# Mutating a nanobody against Fusobacterium TraD

The target is the conjugal transfer protein TraD from Fusobacterium.

Target sequence: MNFLTKKRTAHLIQKGALLEIAGIDNIDTEILLGYLLWFKDVPEEKLEKLKVRGREEFKRRNRNFIK

Starting nanobody, numbered sequentially along the chain: QVKLEESGGGLVQAGRSLRLSCAASEHTDSFAQMGWFRQAPGKERESVAVINVLGDIISYADSVKGRFTISRDNAKKTLYLQMNSLKPEDTAVYYCAAESLPRLGSVSWGQGTQVTVSS

Predicted complex (target, then binder):
């Protein structure tokens, strides 16, 4: 496995970890894909709100790490 | 059983730098958040720095902000701590900790590495 393949694999695993963090890694695969495809319809003005929500959850998890 | 191993500790003069590494054993799953903790003699263990799964959200203890930098390399499953402008007050055993992704809430610890900063 070359360096470029290892980087791509690590990136995909990092993105996949978001499913576990959000608690939706075990939902039906067709439902998950369908949900993700709705992202194409999210207006630009809503993207900042999504980013804020995600950032705040990461901060919360950091604060609570080993408490 | 996930095993973490710290390295890079040692004796160093105040004002100098050290870089700590923490490597996971081969064939481990990925980690969610990872962090560095330290324990000085006679003191409670304290959080030094915590980094999220993607490496883009970082939290530092106030005492190390601006001097220490945490980073991670997920392809190598390795965590780093760059410690600049070291002070005698940074003397402690430094531990890495990581949360396993397949079992969120399951935390593994390293054995610790001694950092001693002389005046």
């Amino acid at each position: 496995m070359n360096f470029l393949t290892k980087k791509r694999t690590a990136h995909l695993i990092q993105k996949g970890a978001l499913l576990e963090i959000a608690g939706i890694d075990n939902i039906d695969t067709e439902i998950l894909l369908g949900y993700l495809l709705w992202f194409k319809d999210v207006p630009e003005e809503k993207l900042e709100k999504l980013k804020v929500r995600g950032r705040e959850e990461f901060k919360r998890r950091n604060r609570n790490f080993i408490k | 059983q996930v095993k973490l191993e710290e390295s890079g500790g040692g004796l160093v003069q105040a004002g100098r730098s050290l870089r700590l590494s923490c490597a996971a054993s081969e064939h481990t799953d990925s980690f969610a958040q990872m962090g560095w903790f330290r324990q000085a003699p006679g003191k409670e263990r304290e959080s030094v720095a915590v980094i999220n799964v993607l490496g883009d959200i970082i939290s530092y203890a106030d005492s190390v902000k601006g001097r220490f930098t945490i980073s991670r390399d997920n392809a190598k499953k390795t965590l780093y701590l760059q410690m600049n402008s070291l002070k005698p007050e940074d003397t402690a055993v430094y531990y890495c900790a990581a949360e396993s992704l397949p079992r969120l809430g399951s935390v593994s610890w390293g054995q610790g590495t001694q950092v001693t900063v002389s005046s």

Every structure and binding change here is a computer prediction rather than a measurement.

## Trial 1: Q33R

The binder's Q33, in CDR1, rests against target residues R61 and F65. Would you expect Q33R to make a stronger or weaker binder?

Result: Weaker, by prediction. The variant has no reliable pose. Placing a positive charge beside target R61 may be costly in this setting.

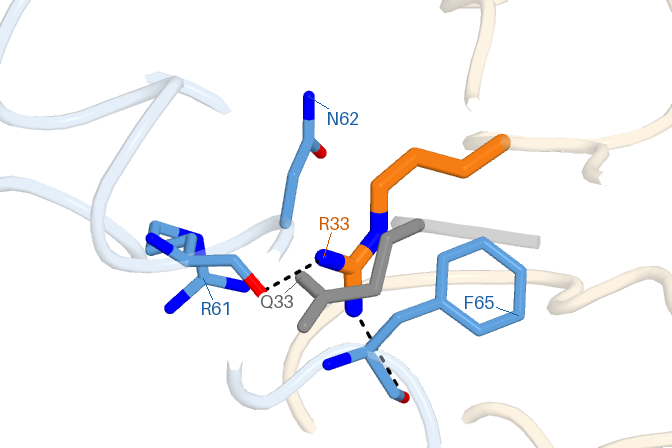
Q33R near target R61, N62 and F65, with the old side chain gray, the new one orange and target residues blue. The close-ups each come from a single predicted structure, whose polar contacts are dashed; only those that persist from model to model count as bonds in the text.

## Trial 2: V50E

V50, in CDR2, sits against the target's N62 and F65. Is predicted binding lost with V50E?

Result: Yes, it declines, and the model cannot place the binder confidently. A charged carboxylate is probably a poor substitute for a compact, greasy side chain beside an aromatic ring.

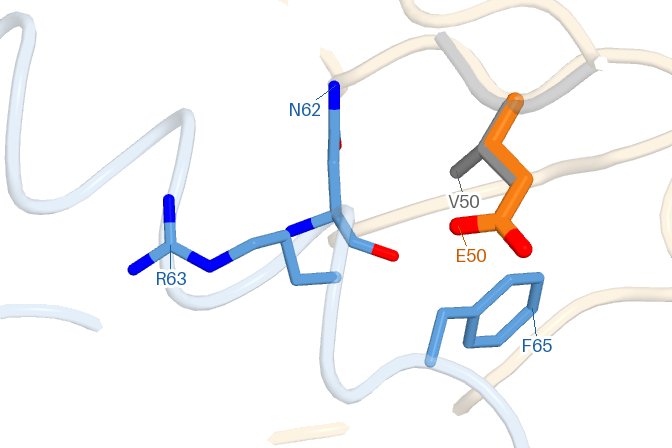
V50E laid onto the earlier pose, with target N62, R63 and F65.

## Trial 3: L101V

CDR3's L101 touches target A17. What is the computed outcome of shortening it with L101V?

Result: No meaningful shift, so the baseline stays. Valine still reaches A17, and the binder's R103 and L104 gain backbone hydrogen bonds to target E20. A smaller hydrophobe seems adequate, though the new bonds bring no net benefit.

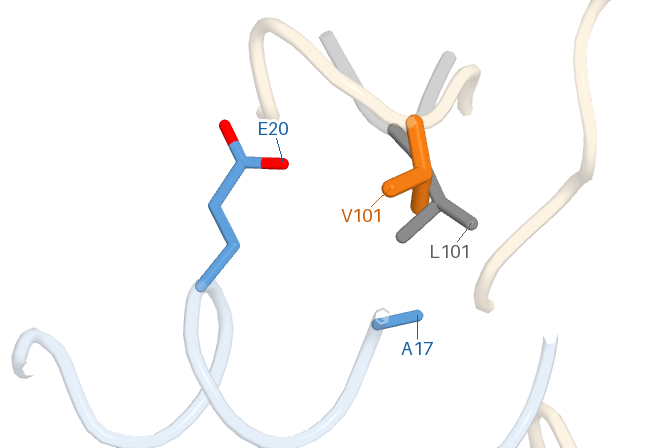
L101V with target A17 and E20.

## Trial 4: Q33E + I51T + I57W

Q33 contacts target R61 and F65, while I51 in CDR2 only grazes target N62. Nearby, I57 lies along the target's R55, F58 and K59 and makes a backbone hydrogen bond to N62. Does Q33E + I51T + I57W bring stronger predicted binding than the baseline?

Result: No, it weakens, leaving no trustworthy pose. Tryptophan may be too bulky for position 57, but the three effects cannot be separated here.

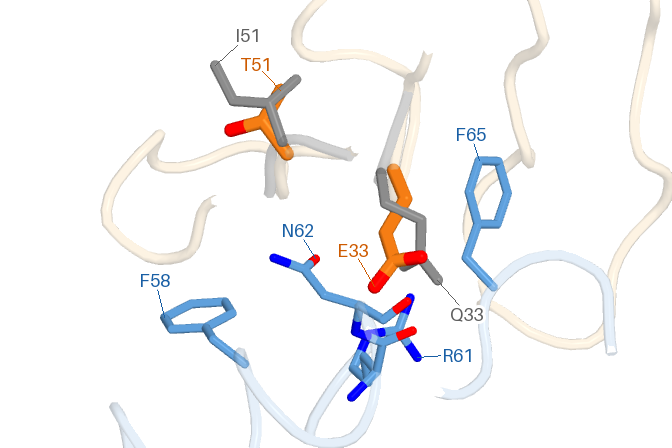
Q33E and I51T laid onto the earlier pose, with target F58, R61, N62 and F65.

## Trial 5: I51T

Taken alone, I51T changes a residue that merely brushes target N62. Would you call the modelled binder stronger or weaker?

Result: Neither; it is comparable, and the mutation is not kept. Threonine remains peripheral. The binder's V107 picks up target F65, while its V53 and N74 lose their hold on target Q14. This suggests that the previous decline owed more to Q33E, I57W or the combination.

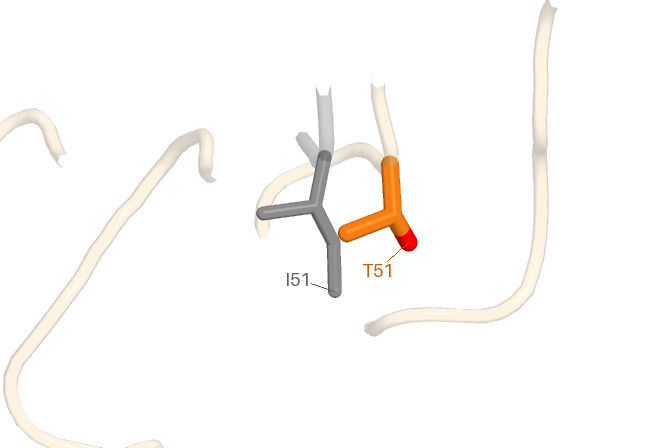
A close-up of I51T, with no target residue near enough to draw.

## Trial 6: V50M

V50M puts a longer nonpolar side chain where valine meets target N62 and F65. Is binding expected to suffer?

Result: Yes, predicted binding falls and the pose becomes uncertain. With glutamate and methionine both unfavorable, the likely constraint is shape: this spot seems to suit a short, branched side chain.

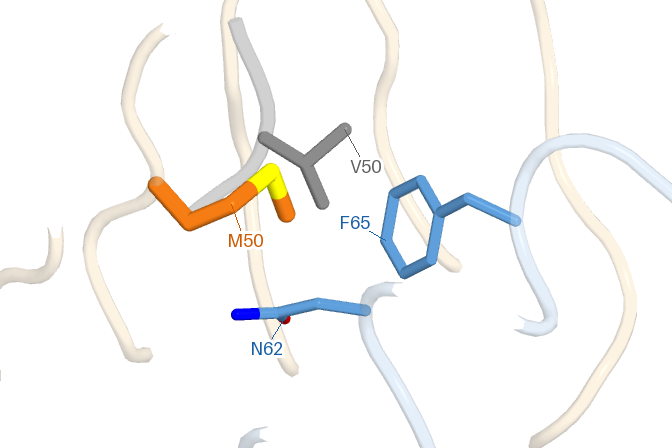
V50M with target N62 and F65.

## Trial 7: M34W + I57L + L101Y

CDR1's M34 skims target F65. I57 contacts target R55, F58, K59 and N62, and L101 meets target A17. What is the predicted outcome of M34W + I57L + L101Y?

Result: Little change, and the baseline stands. W34 stays marginal, and Y101 gives up A17 to graze target E20. L57 keeps F58 and K59 but loses R55 and the hydrogen bond to N62. Elsewhere, the binder's D29 gains target A10 and I13, and its A32 gains target I21, perhaps offsetting losses at binder V50, N52 and N74.

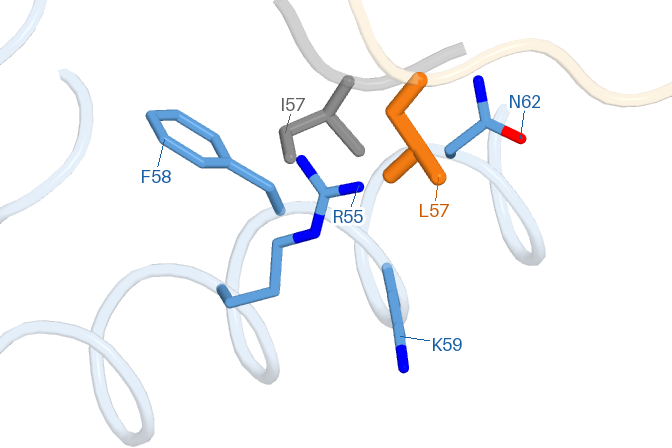
I57L with target R55, F58, K59 and N62.

## Trial 8: N52L + S59T + L101R

In CDR2, N52 leans on target F58, and S59 hydrogen-bonds to target N62. L101 touches target A17. Does N52L + S59T + L101R beat the baseline's computed binding?

Result: No, it is weaker, with no dependable pose. Threonine's extra methyl could disturb the hydrogen bond, or arginine could sit badly beside nonpolar A17, but no single mutation can be blamed.

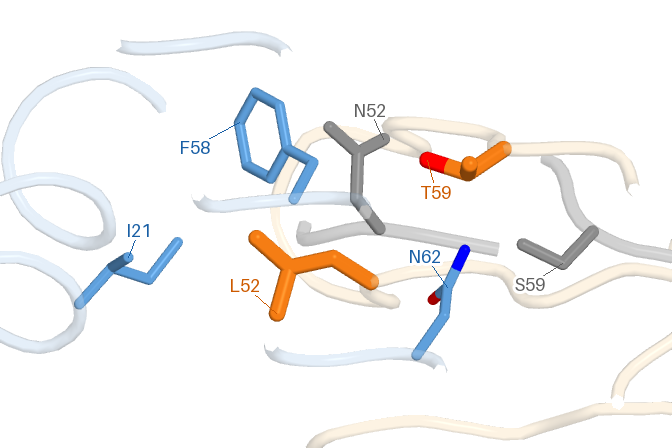
N52L and S59T with target I21, F58 and N62.

## Trial 9: S30F + Q33R + P102Y

S30 in CDR1 and P102 in CDR3 hardly reach the target, grazing its I13 and E20 respectively. Q33 rests on target R61 and F65. Would S30F + Q33R + P102Y give a stronger or weaker binder in the model?

Result: Stronger, by prediction, and this becomes the baseline. F30 settles onto target A10, and Y102 brushes target I13. R33 keeps glutamine's contacts and hydrogen-bonds to the backbone of R61, despite their like charges. The binder's L101 moves from target A17 to I13 and Q14.

Q33R alone was unfavorable, so its partners matter. Added nonpolar coverage of the helix bearing A10 and I13 is a plausible reason, although neither aromatic is tested separately.

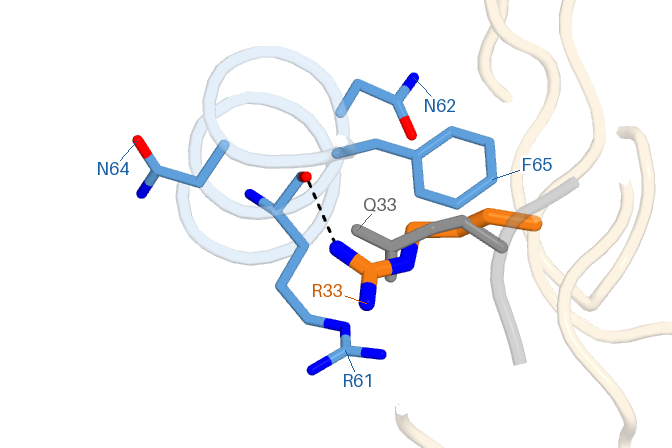
Q33R with target R61, N62, N64 and F65.

## Trial 10: E99I

CDR3's E99 forms a salt bridge with target R61 and lies against target F65. Is predicted binding lost with E99I?

Result: Yes, it drops sharply, and no convincing pose emerges. Isoleucine cannot form the salt bridge. It also removes a negative charge that may ease the close approach of binder R33 and target R61.

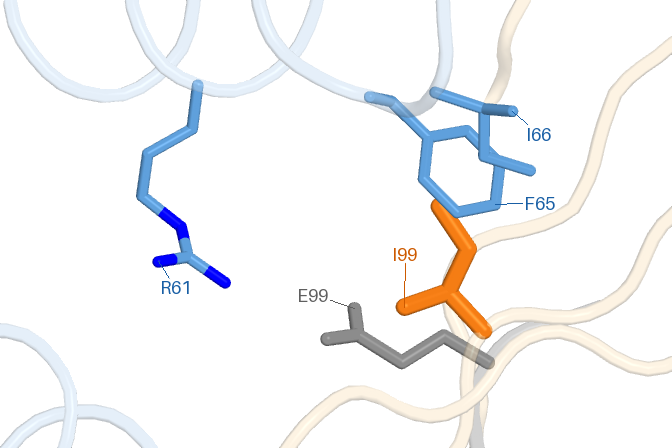
E99I laid onto the earlier pose, with target R61, F65 and I66.

## Trial 11: V107M

V107, in CDR3, nestles against F65 and I66 in the loop near the target's C-terminus. What does the model make of V107M?

Result: A reduction in predicted binding, with an unresolved pose. As at binder position 50, methionine may be too long for a space beside F65 that valine already fills.

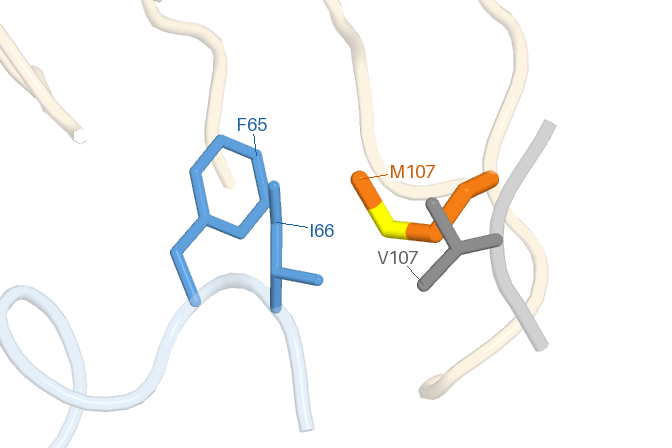
V107M with target F65 and I66.

## Trial 12: I58A

The binder's I58, in CDR2, makes only glancing contact with target N62. Does I58A bring stronger predicted binding than the baseline?

Result: Yes, and it is carried forward. Alanine is just as peripheral, but the binder's N74, A97 and L101 gain contact with target Q14, F65 and A17, respectively. Local contacts do not explain the gain; trimming the side chain may let the binder seat differently.

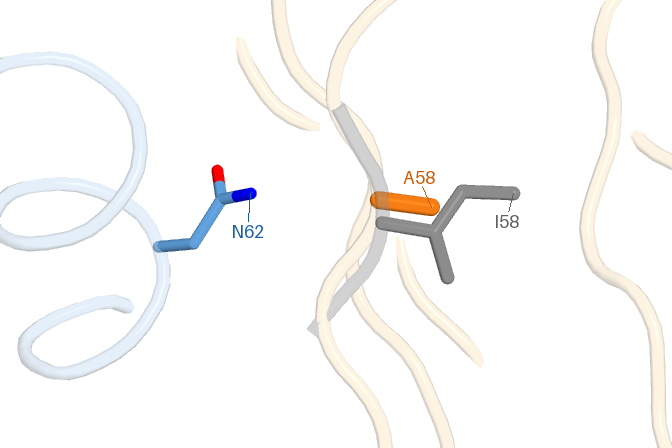
I58A with target N62.

## Trial 13: G35Y

G35, in CDR1, lies just within reach of target F65. With G35Y, would you expect a stronger or weaker binder?

Result: Much weaker, by prediction, and without a credible pose. Glycine's lack of a side chain probably leaves room for F65, which a tyrosine ring would crowd.

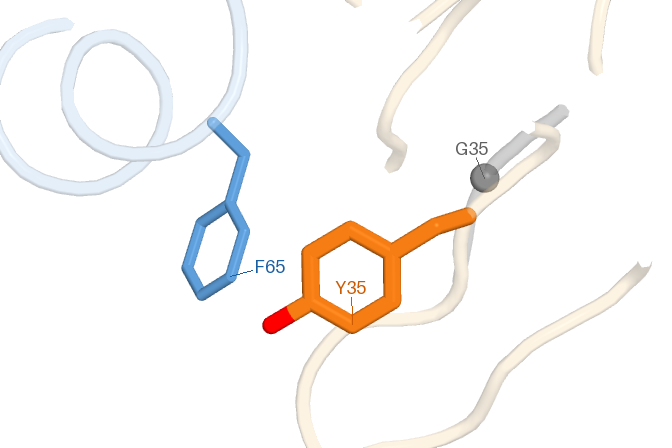
G35Y with target F65.

## Trial 14: I57S

I57 now covers target R55 and F58 and keeps its backbone hydrogen bond to target N62. Does I57S cost any predicted binding?

Result: Yes, it declines. Serine retains the hydrogen bond and touches F58, but no longer reaches R55. Leucine also lost R55 in trial 7, with no net penalty in that combination, so nonpolar bulk may matter more than that particular contact.

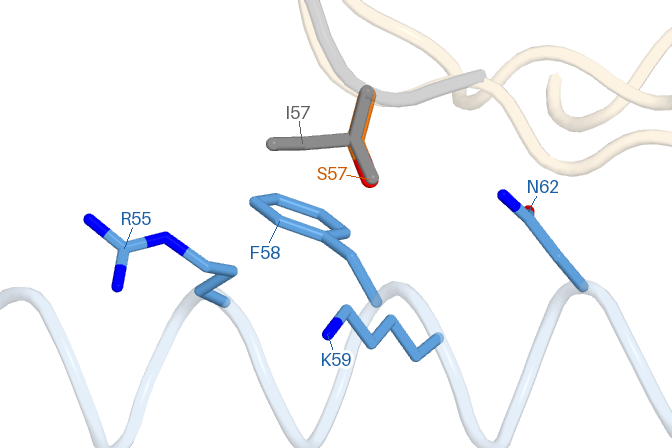
I57S with target R55, F58, K59 and N62.

## Trial 15: F30V + M34Y + L101E

F30 covers target A10 and I13, M34 skims target F65, and L101 spans target I13, Q14 and A17. What is the computed outcome of F30V + M34Y + L101E?

Result: A large reduction. V30 and E101 both lose I13, Y34 remains marginal, and the binder's L54 and N74 leave target Q14. Binder Y102 moves onto I13 and E99 regains its salt bridge with target R61, but these do not compensate. A smaller residue and a new charge against a largely nonpolar helix face are plausible causes, though neither is isolated.

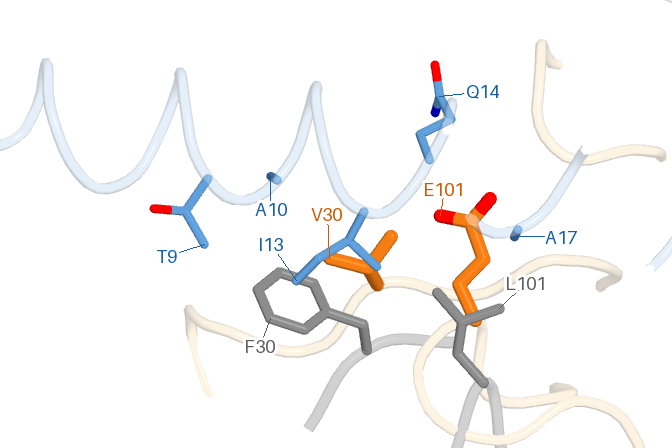
L101E and F30V with target T9, A10, I13, Q14 and A17.

## Trial 16: L54F

L54, in CDR2, contacts target Q14, K15 and L18. Does L54F improve on the baseline's modelled binding?

Result: Yes, it is stronger, and the mutation is kept. Phenylalanine holds Q14 and L18 and trades K15 for target F58, while binder N74 loses Q14. The broad ring likely helps by bridging two helical stretches of the target and adding an aromatic contact.

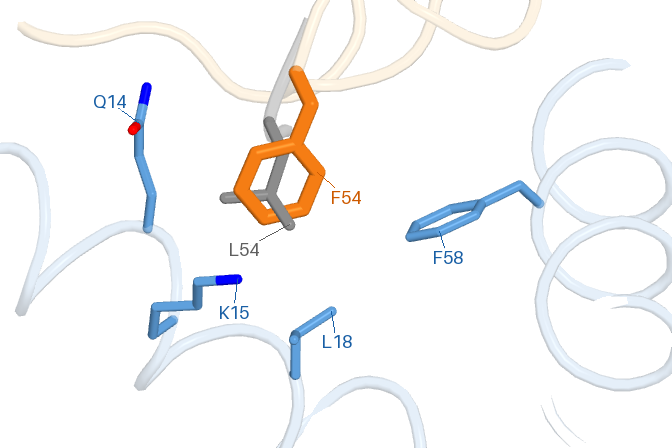
L54F with target Q14, K15, L18 and F58.

## Trial 17: G55S

G55, also in CDR2, has no consistent contact with the target. Would G55S make the predicted binder stronger or weaker?

Result: Stronger, and it joins the baseline. Serine touches target F58. In CDR1, E26 gains a salt bridge with target K6, F30 also reaches K6, and D29 forms a backbone hydrogen bond to target Q14. Serine may steady the CDR2 loop, though the distant gains have no direct explanation.

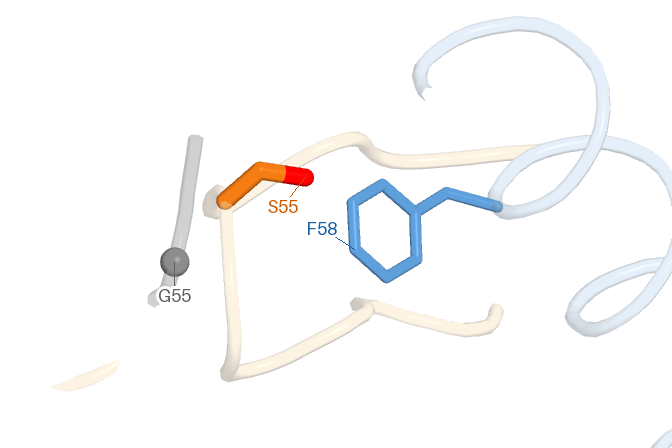
G55S with target F58, the old binder laid onto the new pose.

## The resulting design

The best design carries S30F + Q33R + L54F + G55S + I58A + P102Y. It is predicted to bind far better than the starting nanobody, with a confidently modelled interface.

Its sequence: QVKLEESGGGLVQAGRSLRLSCAASEHTDFFARMGWFRQAPGKERESVAVINVFSDIASYADSVKGRFTISRDNAKKTLYLQMNSLKPEDTAVYYCAAESLYRLGSVSWGQGTQVTVSS

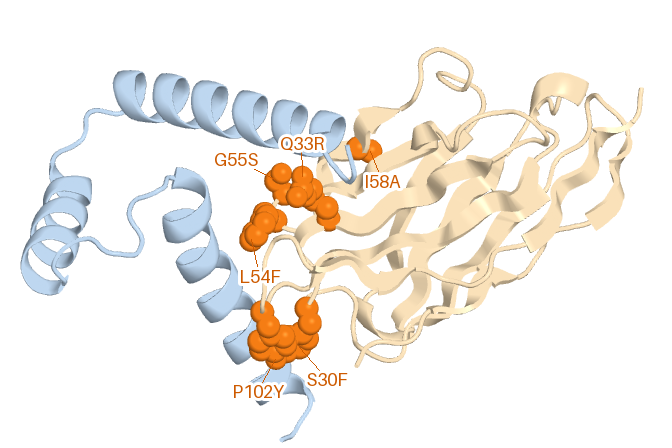
The whole final complex, with the target pale blue, the binder pale orange and side chains that differ from the start as orange spheres.

## What TraD wants from a binder

Around target F65 and I66, the predictions favor a snug nonpolar surface. Binder F37 and W109 supply framework aromatics, and V50, A97 and V107 supply compact side chains. Avoid lengthening either valine or filling the space at G35.

Along the target's N-terminal helix, they favor hydrophobic coverage from binder F30, L101, Y102 and L104, edged by E26's salt bridge to target K6. Position 101 tolerates valine, whereas charged residues there appear only in combinations predicted to bind less well.

At target F58, the preferred arrangement is an aromatic at binder position 54, serine at 55 and a medium-sized hydrophobe at 57. Binder S59 and the backbone of I57 hydrogen-bond to target N62, while neighboring position 58 does better as alanine.

Beside target R61, the predictions favor glutamate over isoleucine at binder position 99, although its salt bridge comes and goes and is absent from the final model. Arginine at binder position 33 is supported only alongside F30 and Y102, so avoid adding it alone.